Editing a minibinder against a Flavobacteriaceae DUF4468 protein

The target is a DUF4468 domain-containing protein from Flavobacteriaceae.

Target sequence: MRIYYFNILFITFLVFGCDSKKSKDSQAKIGVENSSISSVDYNQKMEVIRANFKRINSMKNWTVVDSVELDDSTEGGQAKFYFANKQLQKIVAVYYGESGKNVIEYYLLDSKLSFVFRKEFRYNRPIYWNELDDEEFDLNKSIITETRSYFYKDVLFEQIKSTKETNDILKENLVKEQKLIEADYNSLKQLSLVRQI

Starting binder: MDKELKRLFFKVMVAQQFSDNPEDIQDLLKEMIEKFGDTEEGKRVIYAGFKLYFNKFPDKAQNMREYFVNLFGEEAAKKHIK

Folding the sequences together gives this model.
């Protein structure tokens, strides 16, 4: 069961107070060259990813939307595959359990992962067990954890989680996280390819 | 839980996630009520289904709340689907 998701708002704008402020010192020139290249590379990657996210979410007329039932969770799941011009653009997978659900969105750019948005819902009450509860199930009372995973040219280079309870994300952990995300993505992608036969 | 009740509720959850058509959930709820509406387990799952409907379609909640009241009474509505 996939139960680990986090919730963070998208950065709606990227404002660097020092976007063009470069020191004229020798140290600043050397630092500016390396720092500017690294900072520009990060900001450029994020711009590409955000633009692609907006492009996909602005689409209104998909050429094909496939639905596939998933068997790999306690209460089942469903995946939808969104195509434009015969190219897969987006996958939405939902996995249901007794005490929560996991919603994962995969955004593609040029047939590669660009952004993965994972929401984990922990319900305030289990939906359908036969215990007596004073408080009723209410989806709006769920604890939601979001995880945002940013890919550029097949590399997971940034992951942002919504809760302080999560340990700091180390760079070496991104390689491990990338493998986990790609395993799930590749499994889903195989389901979409079988249906095209 | 009864297998058929689970199956119907799964369809409600999928429709709540993916469908823009209120009838997709309404029809499932009606079937759940017909088959399971007279057991305590069935009622709990049905109440959860109504809450999923209201979450998805808040602008249509008044008519479905009235439908709920006609079936289960005002006291159940105040307790379970407020």

All structures and binding effects here are computed predictions, and none has been measured.

Relative to the starting binder, the first incumbent, p.Leu52Trp with p.His80Asn is predicted to bind far worse. Binder Leu52 rests against target Leu139, and binder His80 hydrogen-bonds to target Glu136. The variant has no reliable modelled pose. Tryptophan may be too bulky or asparagine too short, but the effects cannot be separated.

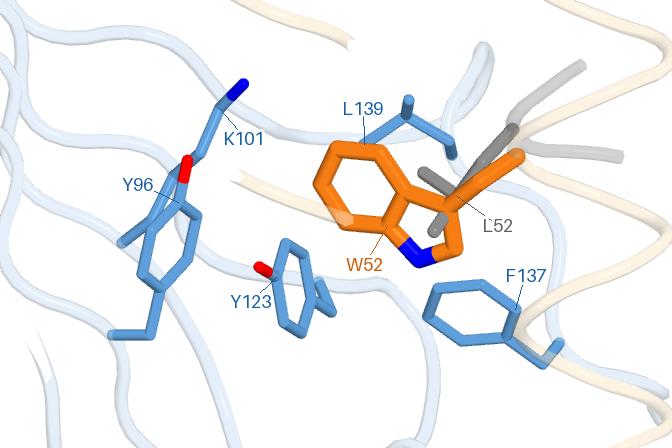
Binder edit p.Leu52Trp near target Phe137 and Leu139, with the old side chain gray, the new one orange and target residues blue. In every panel, a dashed line is a polar contact in that particular model; the text counts only contacts that most of the models share.

For binding to the target, p.Gln16Val with p.Lys51Trp is predicted to be very harmful. Binder Gln16 only grazes the target, while binder Lys51 hydrogen-bonds to the backbone of target Phe137. No convincing complex emerges. A rigid indole may fit that loop poorly, though valine, a weak helix former, could also contribute.

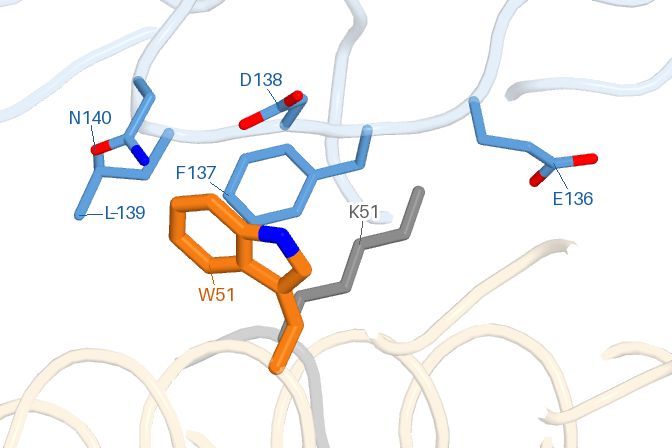
Binder edit p.Lys51Trp beside target residues Glu136 to Asn140.

Swapped into the incumbent, p.Asn55Asp leaves predicted binding about the same. The asparagine hydrogen-bonds to target Asn140, which the aspartate hardly reaches. That bond seems dispensable, or small packing gains along the binder's first helix offset it. The starting design stays.

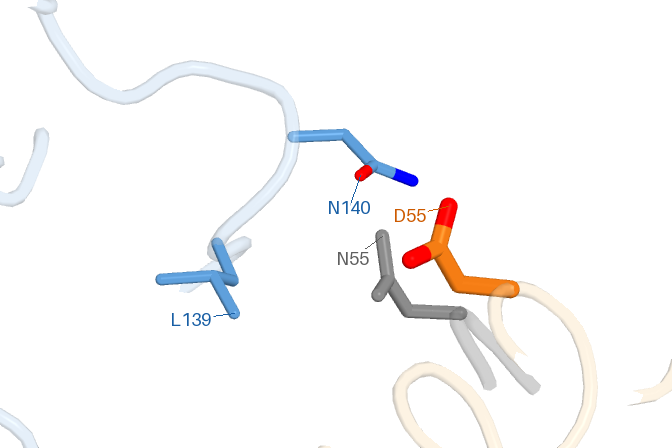
Binder edit p.Asn55Asp with target Leu139 and Asn140.

Should p.Gln17Met be made, recognition of the target is expected to deteriorate. Both side chains lie against target Val94 and Val103, and the changes elsewhere are mixed, so the contacts do not explain the loss. Perhaps a polar tip suits this spot near target Lys101.

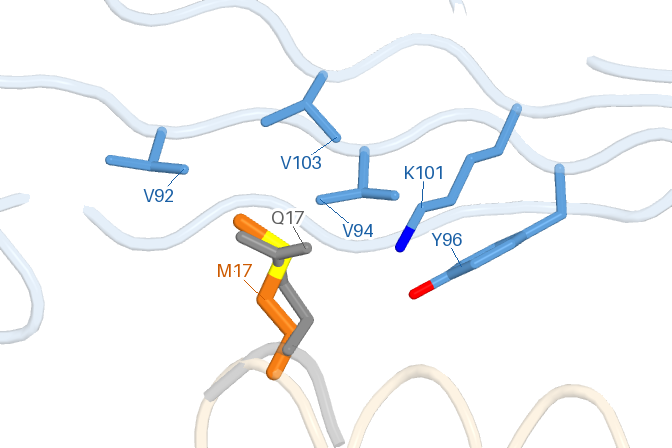
Binder edit p.Gln17Met among target Val94, Lys101 and Val103.

Swap in p.Phe9His, p.Phe18Asn and p.Glu41Ala, and the binder ends up much weaker in the prediction. Binder Phe9 contacts target Ile127, and binder Phe18 covers target Gln78, Lys80, Val92 and Val94. Binder Glu41 is peripheral. The variant finds no dependable pose, plausibly because polar groups replace hydrophobic rings.

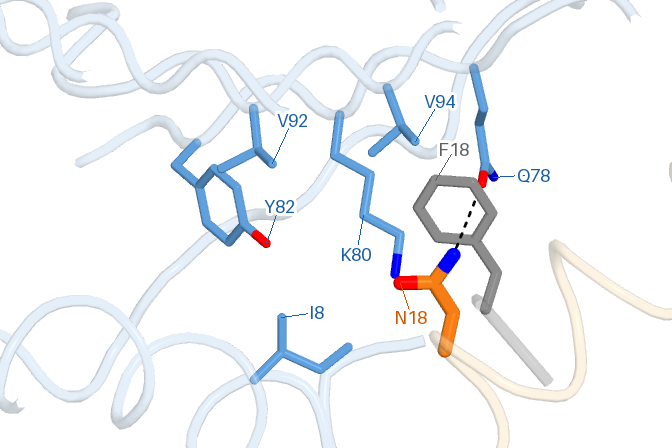
Binder edit p.Phe18Asn facing target Gln78, Lys80, Val92 and Val94.

Relative to the incumbent, the combination of p.Met13Ile, p.Arg44Lys and p.Ala48Pro is expected to bind far worse. The original residues respectively engage target Tyr96, Trp129 and Asn130, and Phe137. The new pose is too uncertain to read. Proline within the binder's third helix is an obvious suspect, since it interrupts backbone hydrogen bonding, but it is not tested alone.

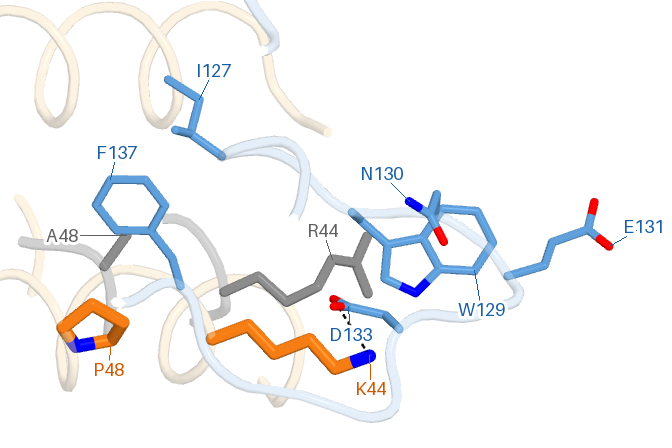
Binder edits p.Arg44Lys and p.Ala48Pro near target Trp129, Asn130 and Phe137.

For binding to the target, p.Val14Glu with p.Lys51Val is predicted to be beneficial. Binder Glu14 keeps valine's contact with target Gln78 but comes close to the like-charged target Glu69. Binder Val51 trades lysine's backbone hydrogen bond for packing against target Asp138, and binder Tyr47 now meets target Glu136. A closer fit along this loop may outweigh the repulsion. Both edits enter the incumbent.

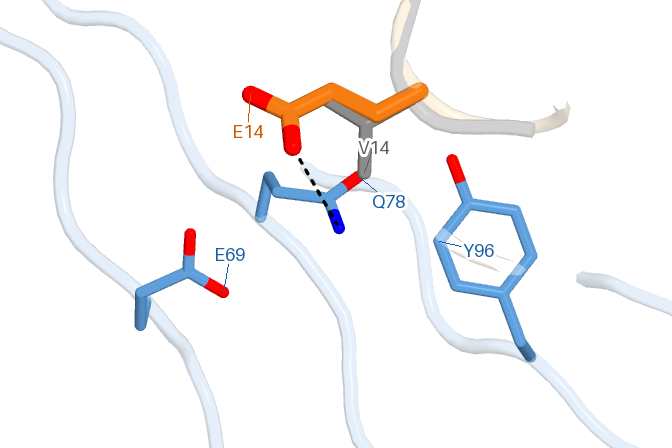
Binder edit p.Val14Glu with target Glu69, Gln78 and Tyr96.

Swapped into the incumbent, p.Met13Arg boosts predicted binding. Methionine simply leans on target Tyr96. Arginine keeps that packing and adds a backbone hydrogen bond there, a salt bridge to target Glu75, and hydrogen bonds to target Tyr123 and the Gly97 backbone. Its long stem apparently does methionine's job while its charged tip satisfies the surrounding polar groups. This edit is carried forward.

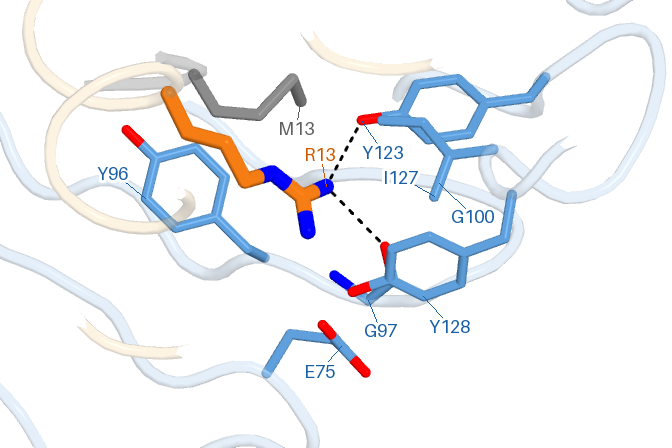
Binder edit p.Met13Arg among target Glu75, Tyr96, Gly97 and Tyr123.

Should p.Phe18Leu be made, predicted recognition will deteriorate sharply. The phenylalanine spans target Gln78, Lys80, Val92 and Val94, and with leucine there is no trustworthy pose. Since this edit stands alone, it suggests that hydrophobicity is not enough and that these strands need a broad, flat ring. That also fits the earlier variant with asparagine here.

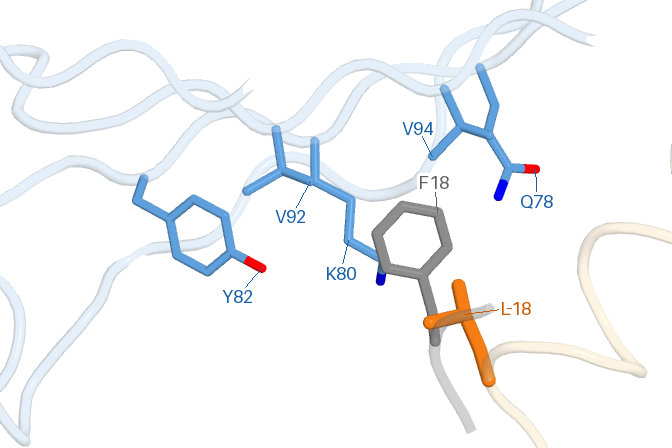
Binder edit p.Phe18Leu over target Gln78, Lys80, Val92 and Val94.

Swap in p.Phe9Leu and p.Arg44His, and the result is predicted to be a weaker binder. Binder Leu9 still touches target Ile127 and Tyr128, and binder His44 gains packing and a hydrogen bond at target Trp129, which arginine only brushes. However, binder Arg13 loses its salt bridge to target Glu75, and binder Phe10 leaves target Glu69. These indirect losses may outweigh the gains.

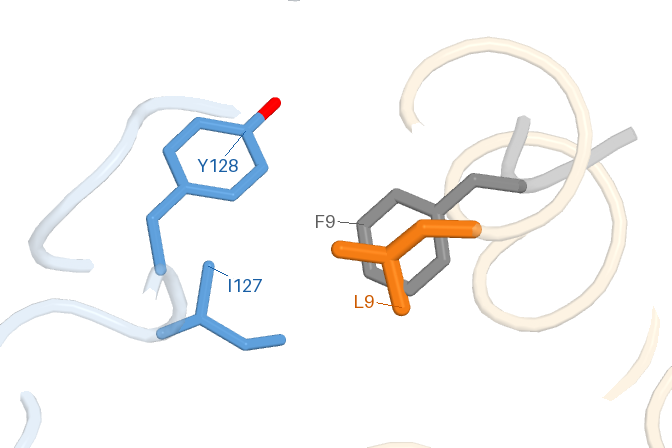
Binder edit p.Phe9Leu against target Ile127 and Tyr128.

Relative to the incumbent, p.Phe10Met with p.Asn55Lys is predicted to bind far worse. Binder Phe10 lies across target Glu69, Gly76, Gly77 and Tyr96, while binder Asn55 hydrogen-bonds to target Asp138 and the Leu139 backbone. The variant cannot be placed with confidence. Glycines leave a flat surface that likely suits a ring better than methionine, though the lysine may share the blame.

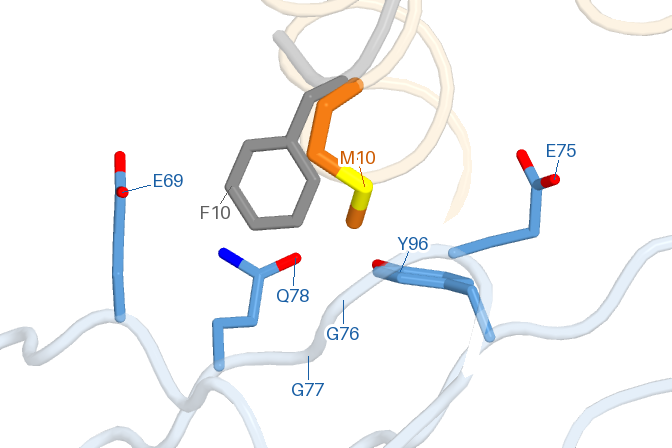
Binder edit p.Phe10Met, with the variant laid onto the earlier design's pose, near target Glu69, Gly76, Gly77 and Tyr96.

For binding to the target, p.Arg13Tyr with p.Lys79Leu is computed to be very harmful. The edits remove binder Arg13, with its polar network around target Tyr96, and binder Lys79, which forms a salt bridge with target Glu136. No credible pose remains. Losing positive charges that face acidic residues is a reasonable explanation.

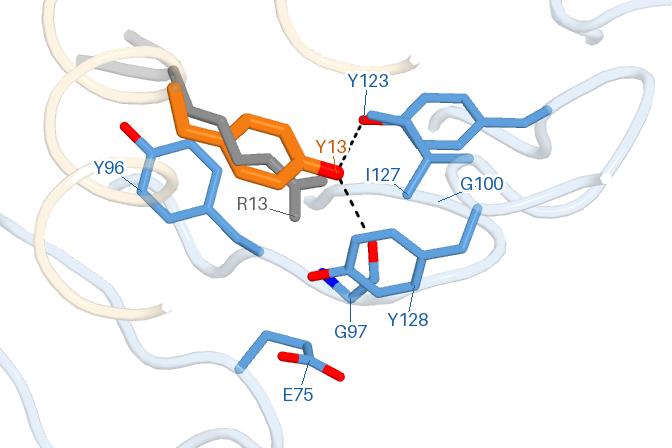
Binder edit p.Arg13Tyr among target Glu75, Tyr96, Gly97 and Tyr123.

Swapped into the incumbent, p.Gln17Ile, p.Glu40Asn and p.His80Asp together severely impair predicted binding. Binder Ile17 still meets target Val94 but lacks glutamine's hydrogen bond to target Lys101. Binder Asp80 loses histidine's bond to target Glu136 and may be repelled by it. Binder position 40 makes no lasting contact either way, so the other edits are likelier causes.

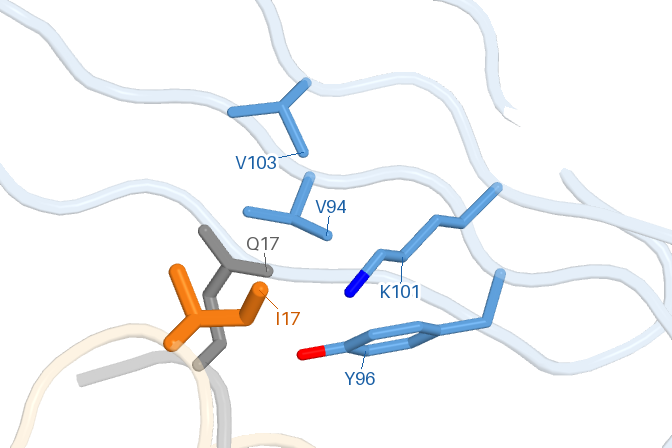
Binder edit p.Gln17Ile with target Val94, Lys101 and Val103.

Should p.Glu14Val and p.Tyr47Ile be made, recognition is expected to improve. The restored binder Val14 packs against target Gln78 without glutamate's hydrogen bond, and binder Ile47 gives up tyrosine's hold on target Glu136. Binder Gln17 regains target Val103, but the contacts do not clearly explain the gain. Removing an acid near target Glu69 may help. Both edits are kept.

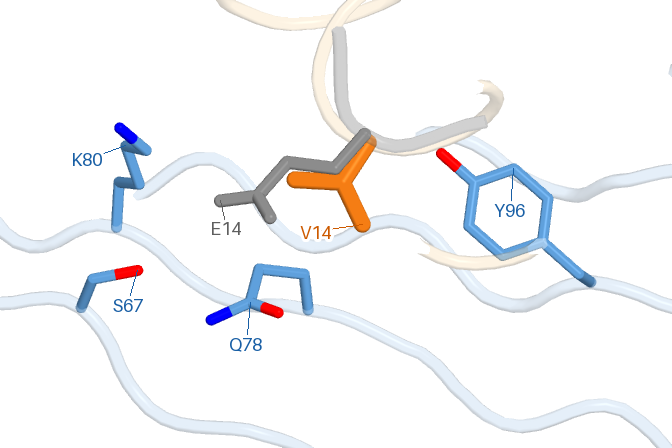
Binder edit p.Glu14Val near target Gln78, Lys80 and Tyr96.

Swap in p.Gln16His, p.Val51Leu and p.His80Arg, and the binder ends up stronger in the prediction. Binder His16, like glutamine, only skims the target. Binder Leu51 extends valine's packing from target Phe137 to Glu136 as well, and binder Arg80 replaces a hydrogen bond to that glutamate with packing and a salt bridge. Longer reach and complementary charge could both contribute. All three edits join the incumbent.

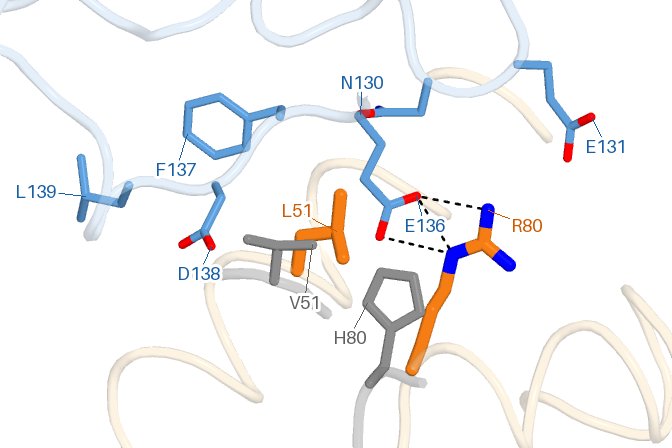
Binder edits p.Val51Leu and p.His80Arg near target Glu136 and Phe137.

Relative to the incumbent, p.Arg7Lys with p.Phe9Arg is predicted to bind worse. Binder Lys7 loses arginine's salt bridge to target Glu69. Binder Arg9 gains one to target Glu75 and a hydrogen bond to target Tyr128, but abandons target Ile127. Binder Met1 and Val45 also come off target Tyr128. The new polar contacts apparently fail to cover these losses.

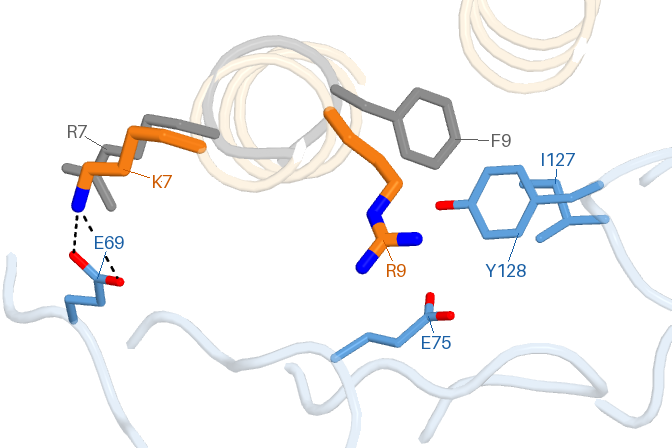
Binder edits p.Phe9Arg and p.Arg7Lys with target Glu69, Glu75, Ile127 and Tyr128.

For binding to the target, p.Phe10Arg with p.Arg13Phe is predicted to be very harmful. Binder Arg10 exchanges the ring's broad packing for a hydrogen bond to the target Glu75 backbone. Binder Phe13 holds on to target Tyr96 and reaches Ile127, but drops the bonds to target Gly97 and Tyr123. Composition is unchanged, so the placement of ring and charge evidently matters.

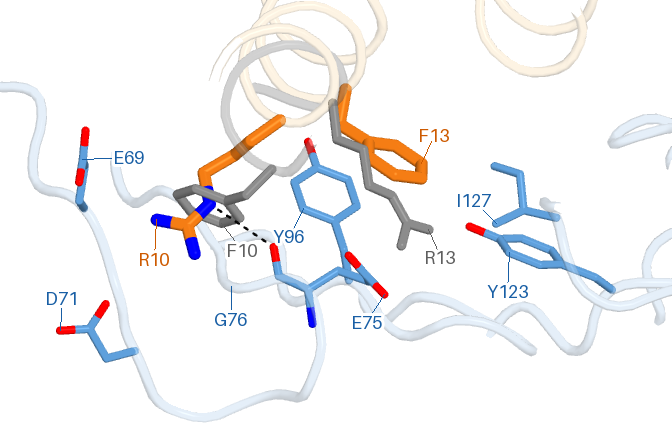
Binder edits p.Arg13Phe and p.Phe10Arg around target Glu75, Gly76, Tyr96 and Tyr123.

Swapped into the incumbent, p.Gln17Asp does not appreciably alter predicted binding. Aspartate keeps target Val94 and loses Val103, while gaining packing and a hydrogen bond at target Tyr96 and a salt bridge to target Lys101. The exchange seems roughly even, and glutamine stays.

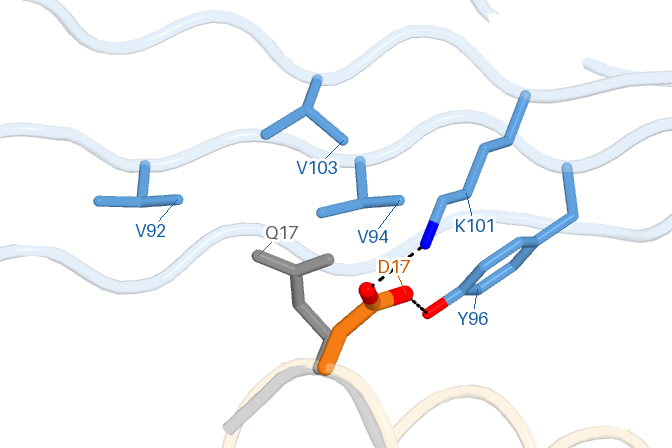
Binder edit p.Gln17Asp among target Val94, Tyr96, Lys101 and Val103.

The best design is this incumbent, which carries p.Met13Arg, p.Gln16His, p.Tyr47Ile, p.Lys51Leu and p.His80Arg relative to the start. It is predicted to bind far better than the starting design, with a confidently modelled interface.

Final binder: MDKELKRLFFKVRVAHQFSDNPEDIQDLLKEMIEKFGDTEEGKRVIIAGFLLYFNKFPDKAQNMREYFVNLFGEEAAKKRIK

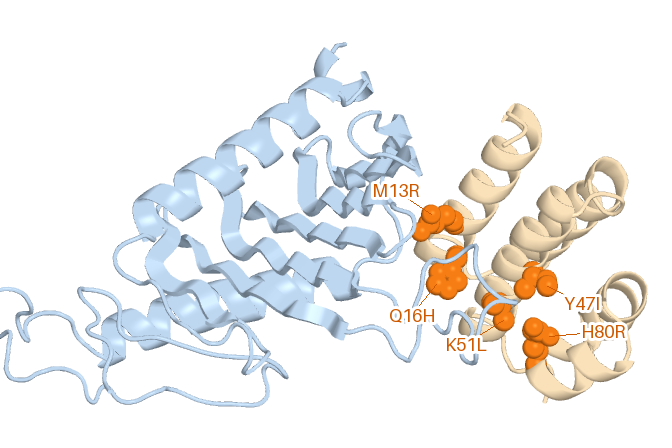
The whole final complex, with the target pale blue, the binder pale orange and side chains that differ from the start as orange spheres.

The predictions favor a first helix that lays aromatic rings on the target's strands: binder Phe18 over target Val92 and Val94, and binder Phe10 over target Gly76, Gly77 and Tyr96. Between them, binder Arg13 packs on target Tyr96 and hydrogen-bonds to target Gly97 and Tyr123, although its salt bridge to target Glu75 does not persist. Phe18 and Arg13 have the clearest support, from single edits. Binder position 17 does best with a polar side chain, either glutamine or aspartate.

Around that core, and with evidence only from combined edits, the predictions favor binder Phe9 against target Ile127 and Tyr128, an aliphatic residue at binder position 51 beside target Phe137, and binder Arg7 and Arg80 opposite target Glu69 and Glu136. They argue against shrinking Phe18, replacing Phe10 or putting methionine at binder position 17. More tentatively, avoid aromatics at binder position 13, tryptophan at 51 or 52, proline in the third helix and an acid facing target Glu136.